# Mutating a minibinder against an archaeal dinitrogenase iron-molybdenum cofactor biosynthesis domain-containing protein

Target sequence: MAKLAIPSTSGDGLNGQVDFRFGRAMFFTFVTIDDGKVKDVTIASNTASDAMGGAGPQAVQFVLDHGADVIFVVQVGPNAVSALNASGAKVLTKPDTSNPPFTVKQIVDEYIAEKLVPVSDANVSSHAGMHHRNRFGQDG

Starting minibinder: SVRRALRDFRRRLRNFARALRDMIRRHDYRVARGEPIGASPDDAPLGTLLPHFALILPNLVRRDGERIRAAIAAQ

All structures and effects described here come from computational prediction, and none has been measured.

## Round 1: D22E/P41D/H52Y

In the D22E/P41D/H52Y variant, predicted recognition of the target is about equal to that of the starting design, which remains the current lead. In the binder's loop, Asp41 keeps proline's backbone hydrogen bonds to target Gly54 and Ala55 and adds a salt bridge with Arg24. On the binder's second helix, Tyr52 retains histidine's contacts with target Pro57 and Gln58 but loses the hydrogen bond to Gln61. Gain and loss may offset each other. Binder position 22 makes no lasting contact as either acid.

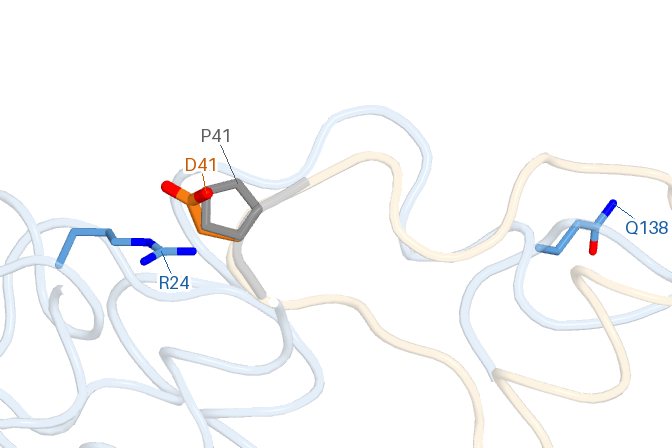
P41D with target Arg24 and Gln138, showing the old side chain in gray, the new one in orange and target residues in blue. Each close-up shows one of several predicted models, with close polar atoms joined by dashes; only those that persist from model to model count as bonds in the text.

## Round 2: R12D/P41D/E66R

The R12D/P41D/E66R variant is predicted to be a better binder than the current lead, and replaces it. Binder Asp41 again pairs with target Arg24. On the second helix, Arg66 forms a salt bridge with target Asp69, where glutamate offered only a like charge. On the first, Asp12 merely grazes target Gly88, against which arginine had rested. Better charge complementarity is a plausible cause, although no single mutation can be credited.

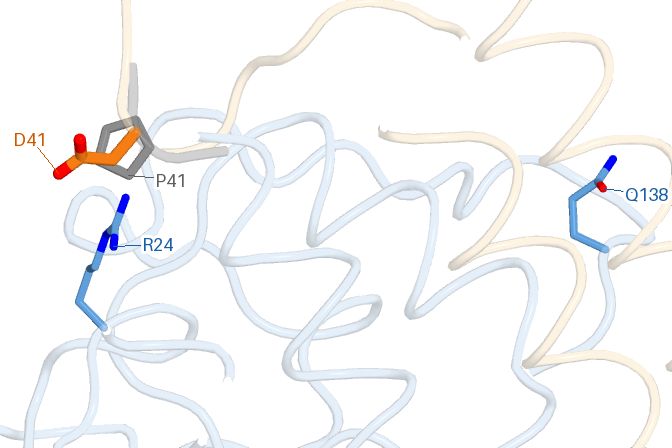
P41D with target Arg24 and Gln138.

## Round 3: I56N/N59Y/L60F

The I56N/N59Y/L60F variant's affinity is estimated to be far lower than that of the current lead, and no reliable complex is predicted. In the lead's second helix, Ile56 lies against target Leu64, Ala83 and Ser87, Asn59 contacts Leu64 and hydrogen-bonds to Asp65, and Leu60 skims Ala86 and Ser87. A polar residue on this largely nonpolar patch, with bulky rings beside it, probably spoils the fit.

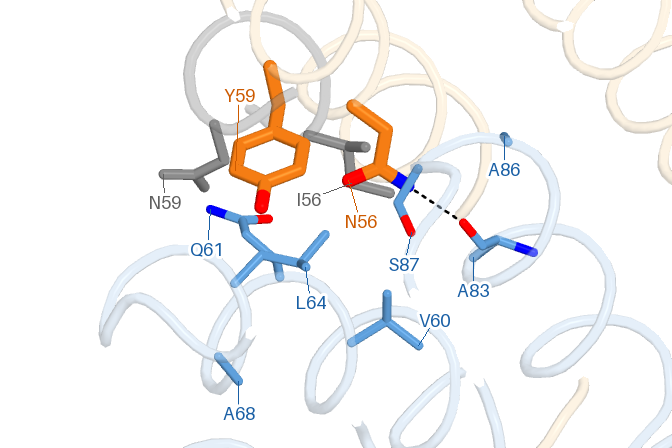
I56N and N59Y with target Val60, Gln61, Leu64, Ala68, Ala83, Ala86 and Ser87.

## Round 4: M23K

In the M23K variant, predicted recognition is much poorer than in the current lead. Met23, on the binder's first helix, only brushes target Asn79 and Ser82. Lysine hydrogen-bonds to both, while binder Arg26 loses its own bonds to them and Ala19 leaves target Asn85. The new bonds may not repay the cost of drawing a charge out of water, particularly so near Arg26.

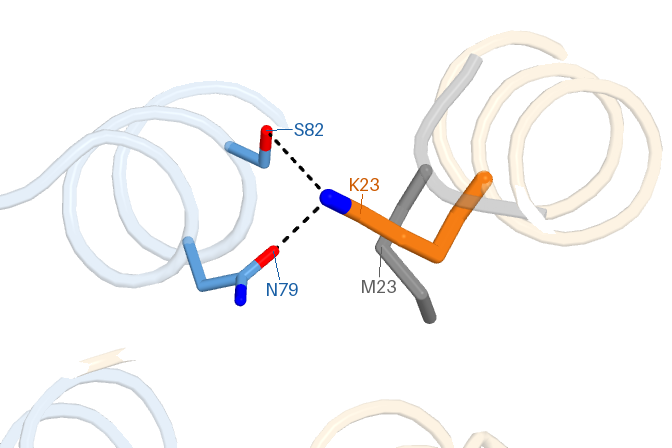
M23K with target Asn79 and Ser82.

## Round 5: N15Q

The N15Q variant is modelled as about as good a binder as the current lead, which is retained. Asn15, on the first helix, scarcely reaches target Asn85 and Ala86, whereas the longer glutamine hydrogen-bonds to the Asn85 backbone. At the rim of an interface, such a bond probably just replaces one with water.

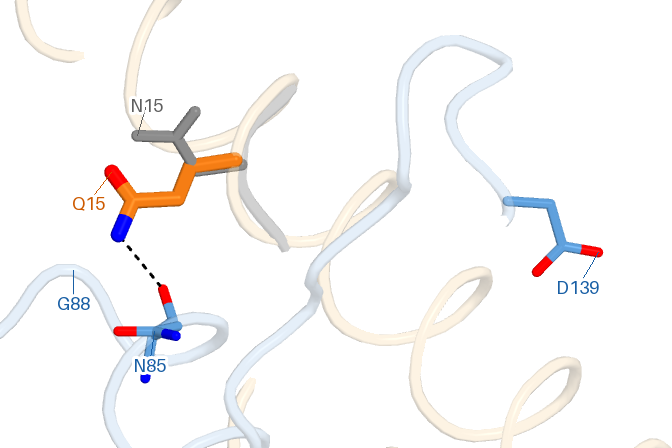
N15Q with target Asn85, Gly88 and Asp139.

## Round 6: R26V

The R26V variant's affinity is estimated to be close to that of the current lead, so Arg26 stays. Valine at this first-helix position forfeits arginine's hydrogen bonds to target Asn79 and Ser82, and binder Ala19 again leaves Asn85, while Ile56 picks up target Val60. These hydrogen bonds therefore seem dispensable, and their loss alone is unlikely to explain the M23K result.

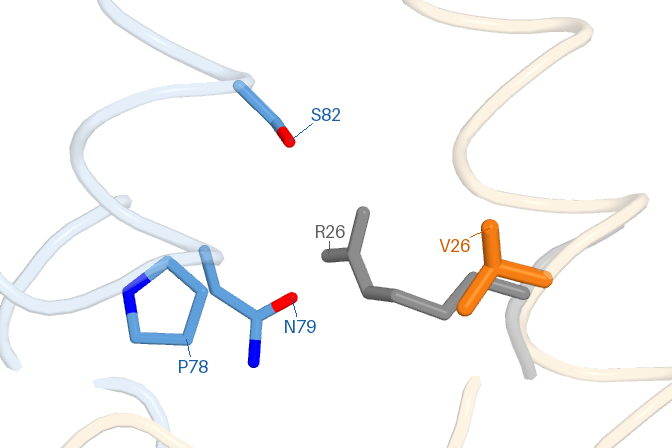
R26V with target Pro78, Asn79 and Ser82.

## Round 7: F16M/D41L/N59R

In the F16M/D41L/N59R variant, predicted recognition is far poorer than in the current lead, and the binder finds no dependable placement. The mutations remove the first-helix ring resting on target Ala86, the loop charge paired with Arg24, and the amide bonded to Asp65. The starting design docks without that loop charge, so its removal is probably not the whole explanation.

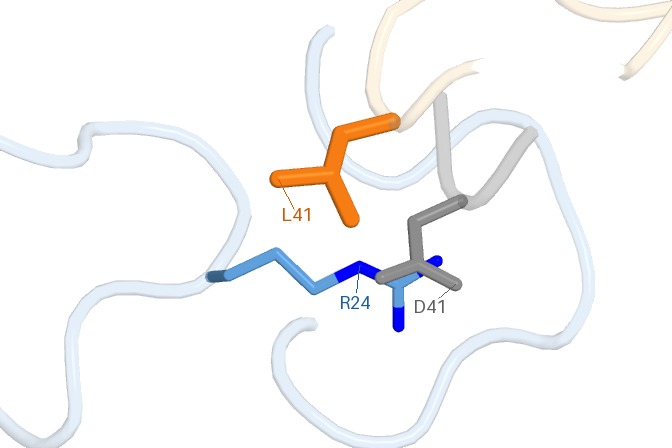
D41L with target Arg24.

## Round 8: A19G/H52L/R66E

The A19G/H52L/R66E variant is predicted to be a worse binder than the current lead. On the first helix, Gly19 loses alanine's packing against target Asn85 and Ala86, and glycine also tends to destabilize helices. Binder Leu52 still covers target Pro57 and Gln58 but cannot form histidine's hydrogen bonds, and Glu66 gives up the salt bridge with target Asp69. Any of these losses could contribute.

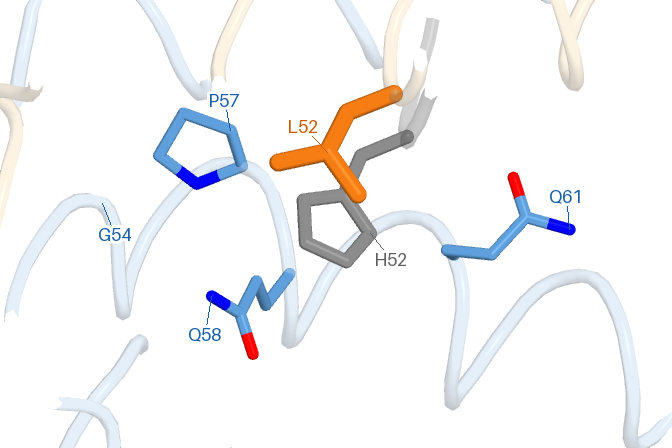
H52L with target Gly54, Pro57, Gln58 and Gln61.

## Round 9: M23L/R26Y/F53L

The M23L/R26Y/F53L variant's affinity is estimated to be lower than that of the current lead. Binder Leu23 settles against target Asn79, and Tyr26 trades arginine's hydrogen bonds for packing on Pro78. On the second helix, Leu53 keeps target Pro57 and Ala83 but no longer reaches Ser82 and Ala86 as phenylalanine does. Since position 26 tolerates valine, the lost aromatic coverage is a reasonable suspect.

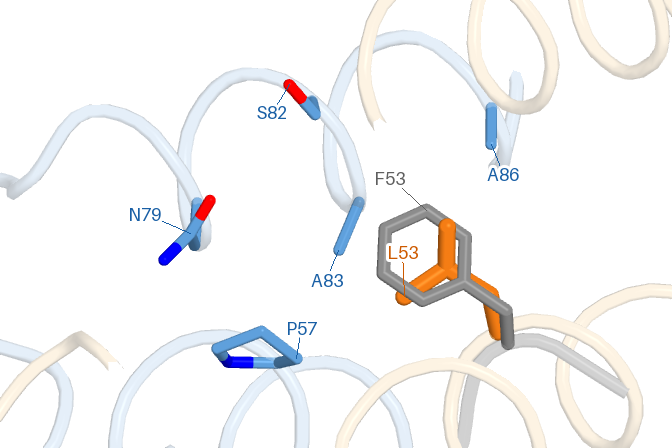
F53L with target Pro57, Asn79, Ser82, Ala83 and Ala86.

## Round 10: D28M/P51R/H52Y

In the D28M/P51R/H52Y variant, predicted recognition is improved over the current lead, and all three mutations are carried forward. Binder Tyr52 behaves as in round 1, packing against target Pro57 and Gln58 and hydrogen-bonding to Gln58, while Ile56 gains Gln61. Positions 28 and 51, on the first and second helices, have no steady contact before or after. The contacts do not explain the gain, though replacing a helical proline may steady the binder.

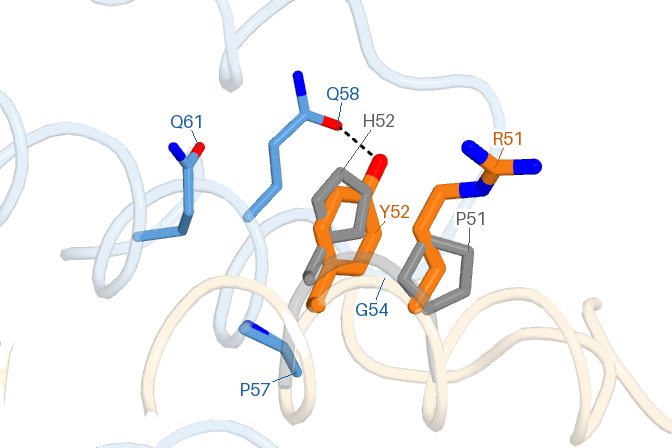
H52Y and P51R with target Gly54, Pro57, Gln58 and Gln61.

## Round 11: A19I/D42E/L55M

The A19I/D42E/L55M variant is modelled as a much worse binder than the current lead. Binder Ile19 keeps alanine's contacts and adds target Phe136, while Met55, on the second helix, rests on Gln61 as leucine does. In the loop, Asp42 fits against target Gly77 and Asn79 and hydrogen-bonds to the backbone of Asn79 and Ala80, at the start of a helix. The longer glutamate loses the packing and the side-chain bond with Asn79. A poorer fit here, or crowding at position 19, may be responsible.

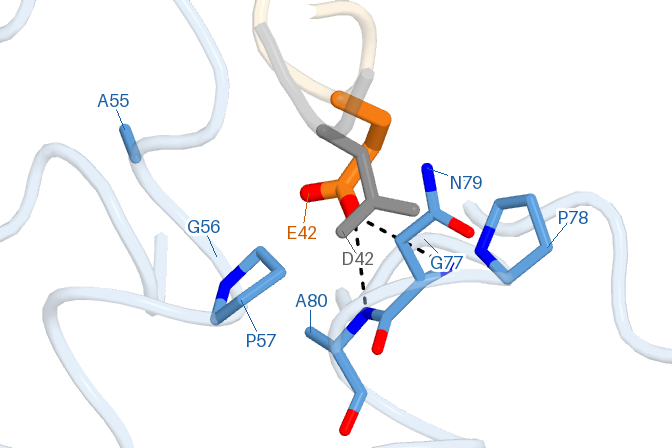
D42E with target Ala55, Gly56, Pro57, Gly77, Pro78, Asn79 and Ala80.

## Round 12: P58I

The P58I variant's affinity is estimated to be higher than that of the current lead, and it becomes the new lead. Neither residue at this second-helix position holds a contact with the target, but nearby binder residues gain some: Ile56 with Ala86, Asn59 with the Leu64 backbone, and Arg67 with Asp69. Proline lacks the amide hydrogen needed for regular helical bonding, so removing it probably lets the helix seat better.

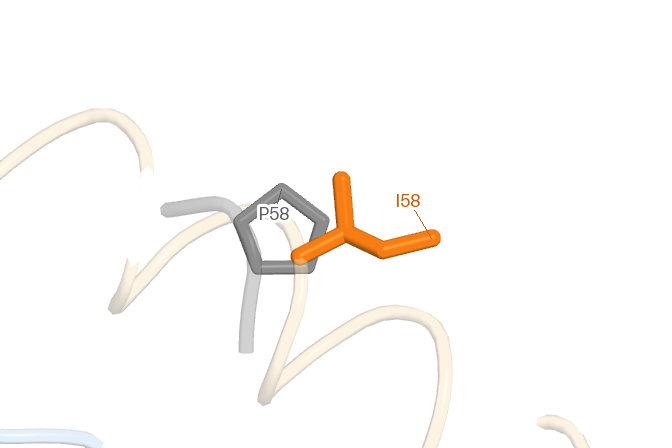
P58I, with no target residue near enough to be drawn.

## Round 13: A19L/D41E/N59M

In the A19L/D41E/N59M variant, predicted recognition is far poorer than in the current lead. Binder Leu19 adds bulk without new partners. Glu41 exchanges the salt bridge with target Arg24 for hydrogen bonds to the backbone of Gly23 and Arg24. Met59 lies against target Gln61 and Leu64 without asparagine's hydrogen bond, while binder Ile56 loses Leu64 and Arg67 loses Asp69. Together, the larger side chains may disturb a close fit.

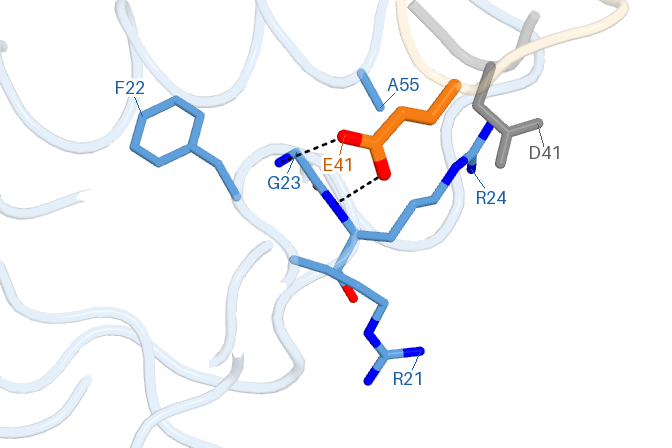
D41E with target Arg21, Phe22, Gly23, Arg24 and Ala55.

## Round 14: N15R/D22E/I68L

The N15R/D22E/I68L variant is predicted to be about as good a binder as the current lead, which stands. Binder Arg15, like asparagine, only grazes target Asn85 and Ala86, and the conservative mutations at positions 22 and 68 stay clear of the target. Binder Asn59 loses its bond to the Leu64 backbone, apparently at little cost.

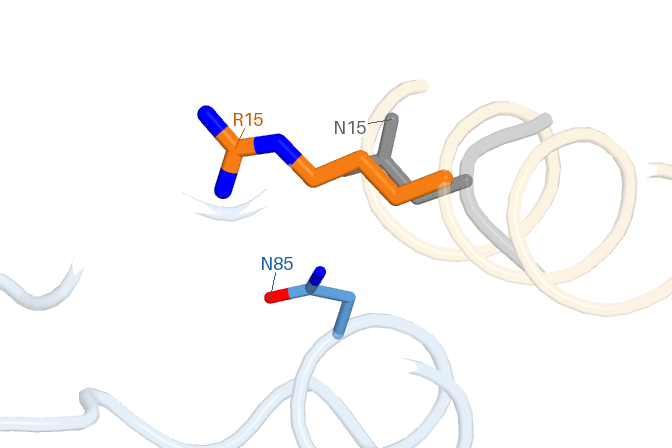
N15R with target Asn85.

## Round 15: N15R/D64H/I68L

The N15R/D64H/I68L variant's affinity is estimated to be close to that of the current lead, and it is not adopted. Binder Arg15 is again peripheral, and second-helix positions 64 and 68 form no lasting contacts in either design. The salt bridge from binder Arg67 to target Asp69 disappears, suggesting that it is not essential.

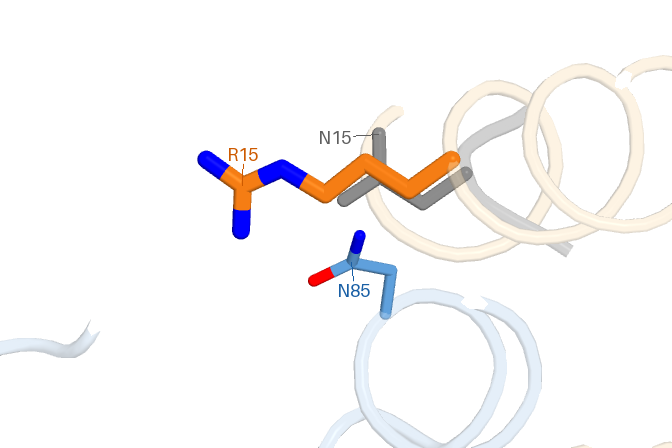
N15R with target Asn85.

## Round 16: D42T/Y52L/R63K

In the D42T/Y52L/R63K variant, predicted recognition is much poorer than in the current lead. Binder Thr42 keeps none of aspartate's contacts with target Gly77, Asn79 and Ala80, and Leu52 lacks tyrosine's hydrogen bond to Gln58. On the second helix, Lys63 loses arginine's salt bridge with target Asp69 and its bond to the Ala68 backbone, merely brushing Gly88 and Ala89. Polar anchoring is thus lost at widely separated sites, which plausibly accounts for the drop.

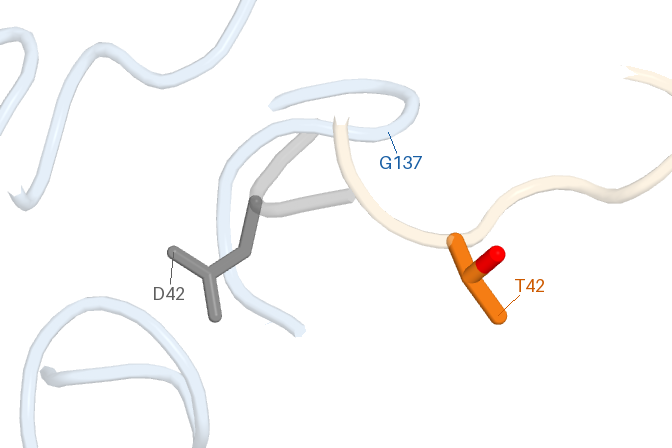
D42T with target Gly137, with the old binder laid onto the new pose.

## Round 17: S40Q

The S40Q variant is modelled as about as good a binder as the current lead, which is kept. Neither serine nor glutamine at this loop position engages the target steadily. Binder Met23 gains packing on target Ser82 and Asn59 loses its bond to Leu64, with no evident net effect.

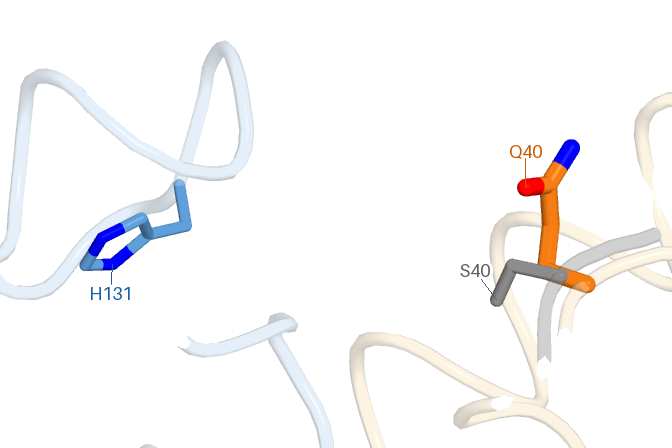
S40Q with target His131.

## What the target wants from a binder

The best design overall is the round 12 lead, which carries R12D/D28M/P41D/P51R/H52Y/P58I/E66R and is predicted to bind far better than the starting design, with a confidently modelled interface.

Final sequence: SVRRALRDFRRDLRNFARALRDMIRRHMYRVARGEPIGASDDDAPLGTLLRYFALILINLVRRDGRRIRAAIAAQ

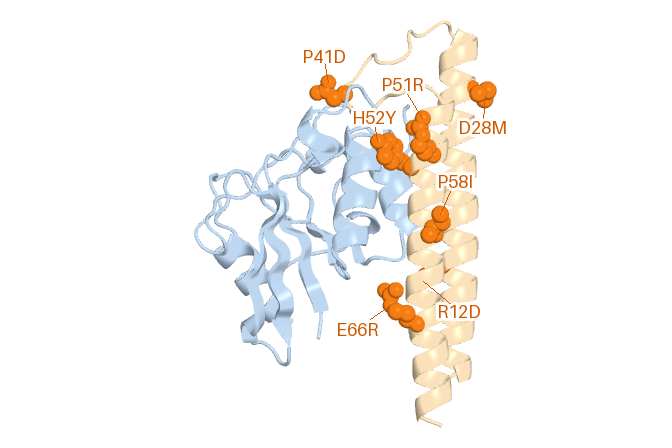
The final complex, with the target in pale blue, the binder in pale orange and side chains that differ from the start as orange spheres.

The predictions favor nonpolar cover for the target's helical surface. Binder Ile56 lies across Val60, Leu64 and Ala83, while Phe53, Phe16 and a small Ala19 gather around Ser82 and Ala86. At position 52 they favor a ring that can hydrogen-bond to target Gln58, either histidine or tyrosine.

In the binder's loop, they favor short acids: Asp41 beside target Arg24, and Asp42 against the backbone of Asn79 and Ala80. Main-chain hydrogen bonds to target Gly54 and Ala55 also hold this loop. Near target Asp69 they favor positive charge, with Arg63 the persistent partner; in the final model Arg67 joins it in place of Arg66. Binder positions 15, 22, 26, 40, 64 and 68 tolerate change, and extra hydrogen bonds at the rim bring no predicted benefit.

The clearest features to avoid are lysine at position 23 and proline at position 58, each tested alone. Every variant replacing binder Ala19, Asp42 or Asn59, or placing leucine at position 52, is also predicted to bind worse, as are those replacing Phe16, Phe53, Ile56 or Arg63. These mutations always come in combination, so their individual costs remain uncertain.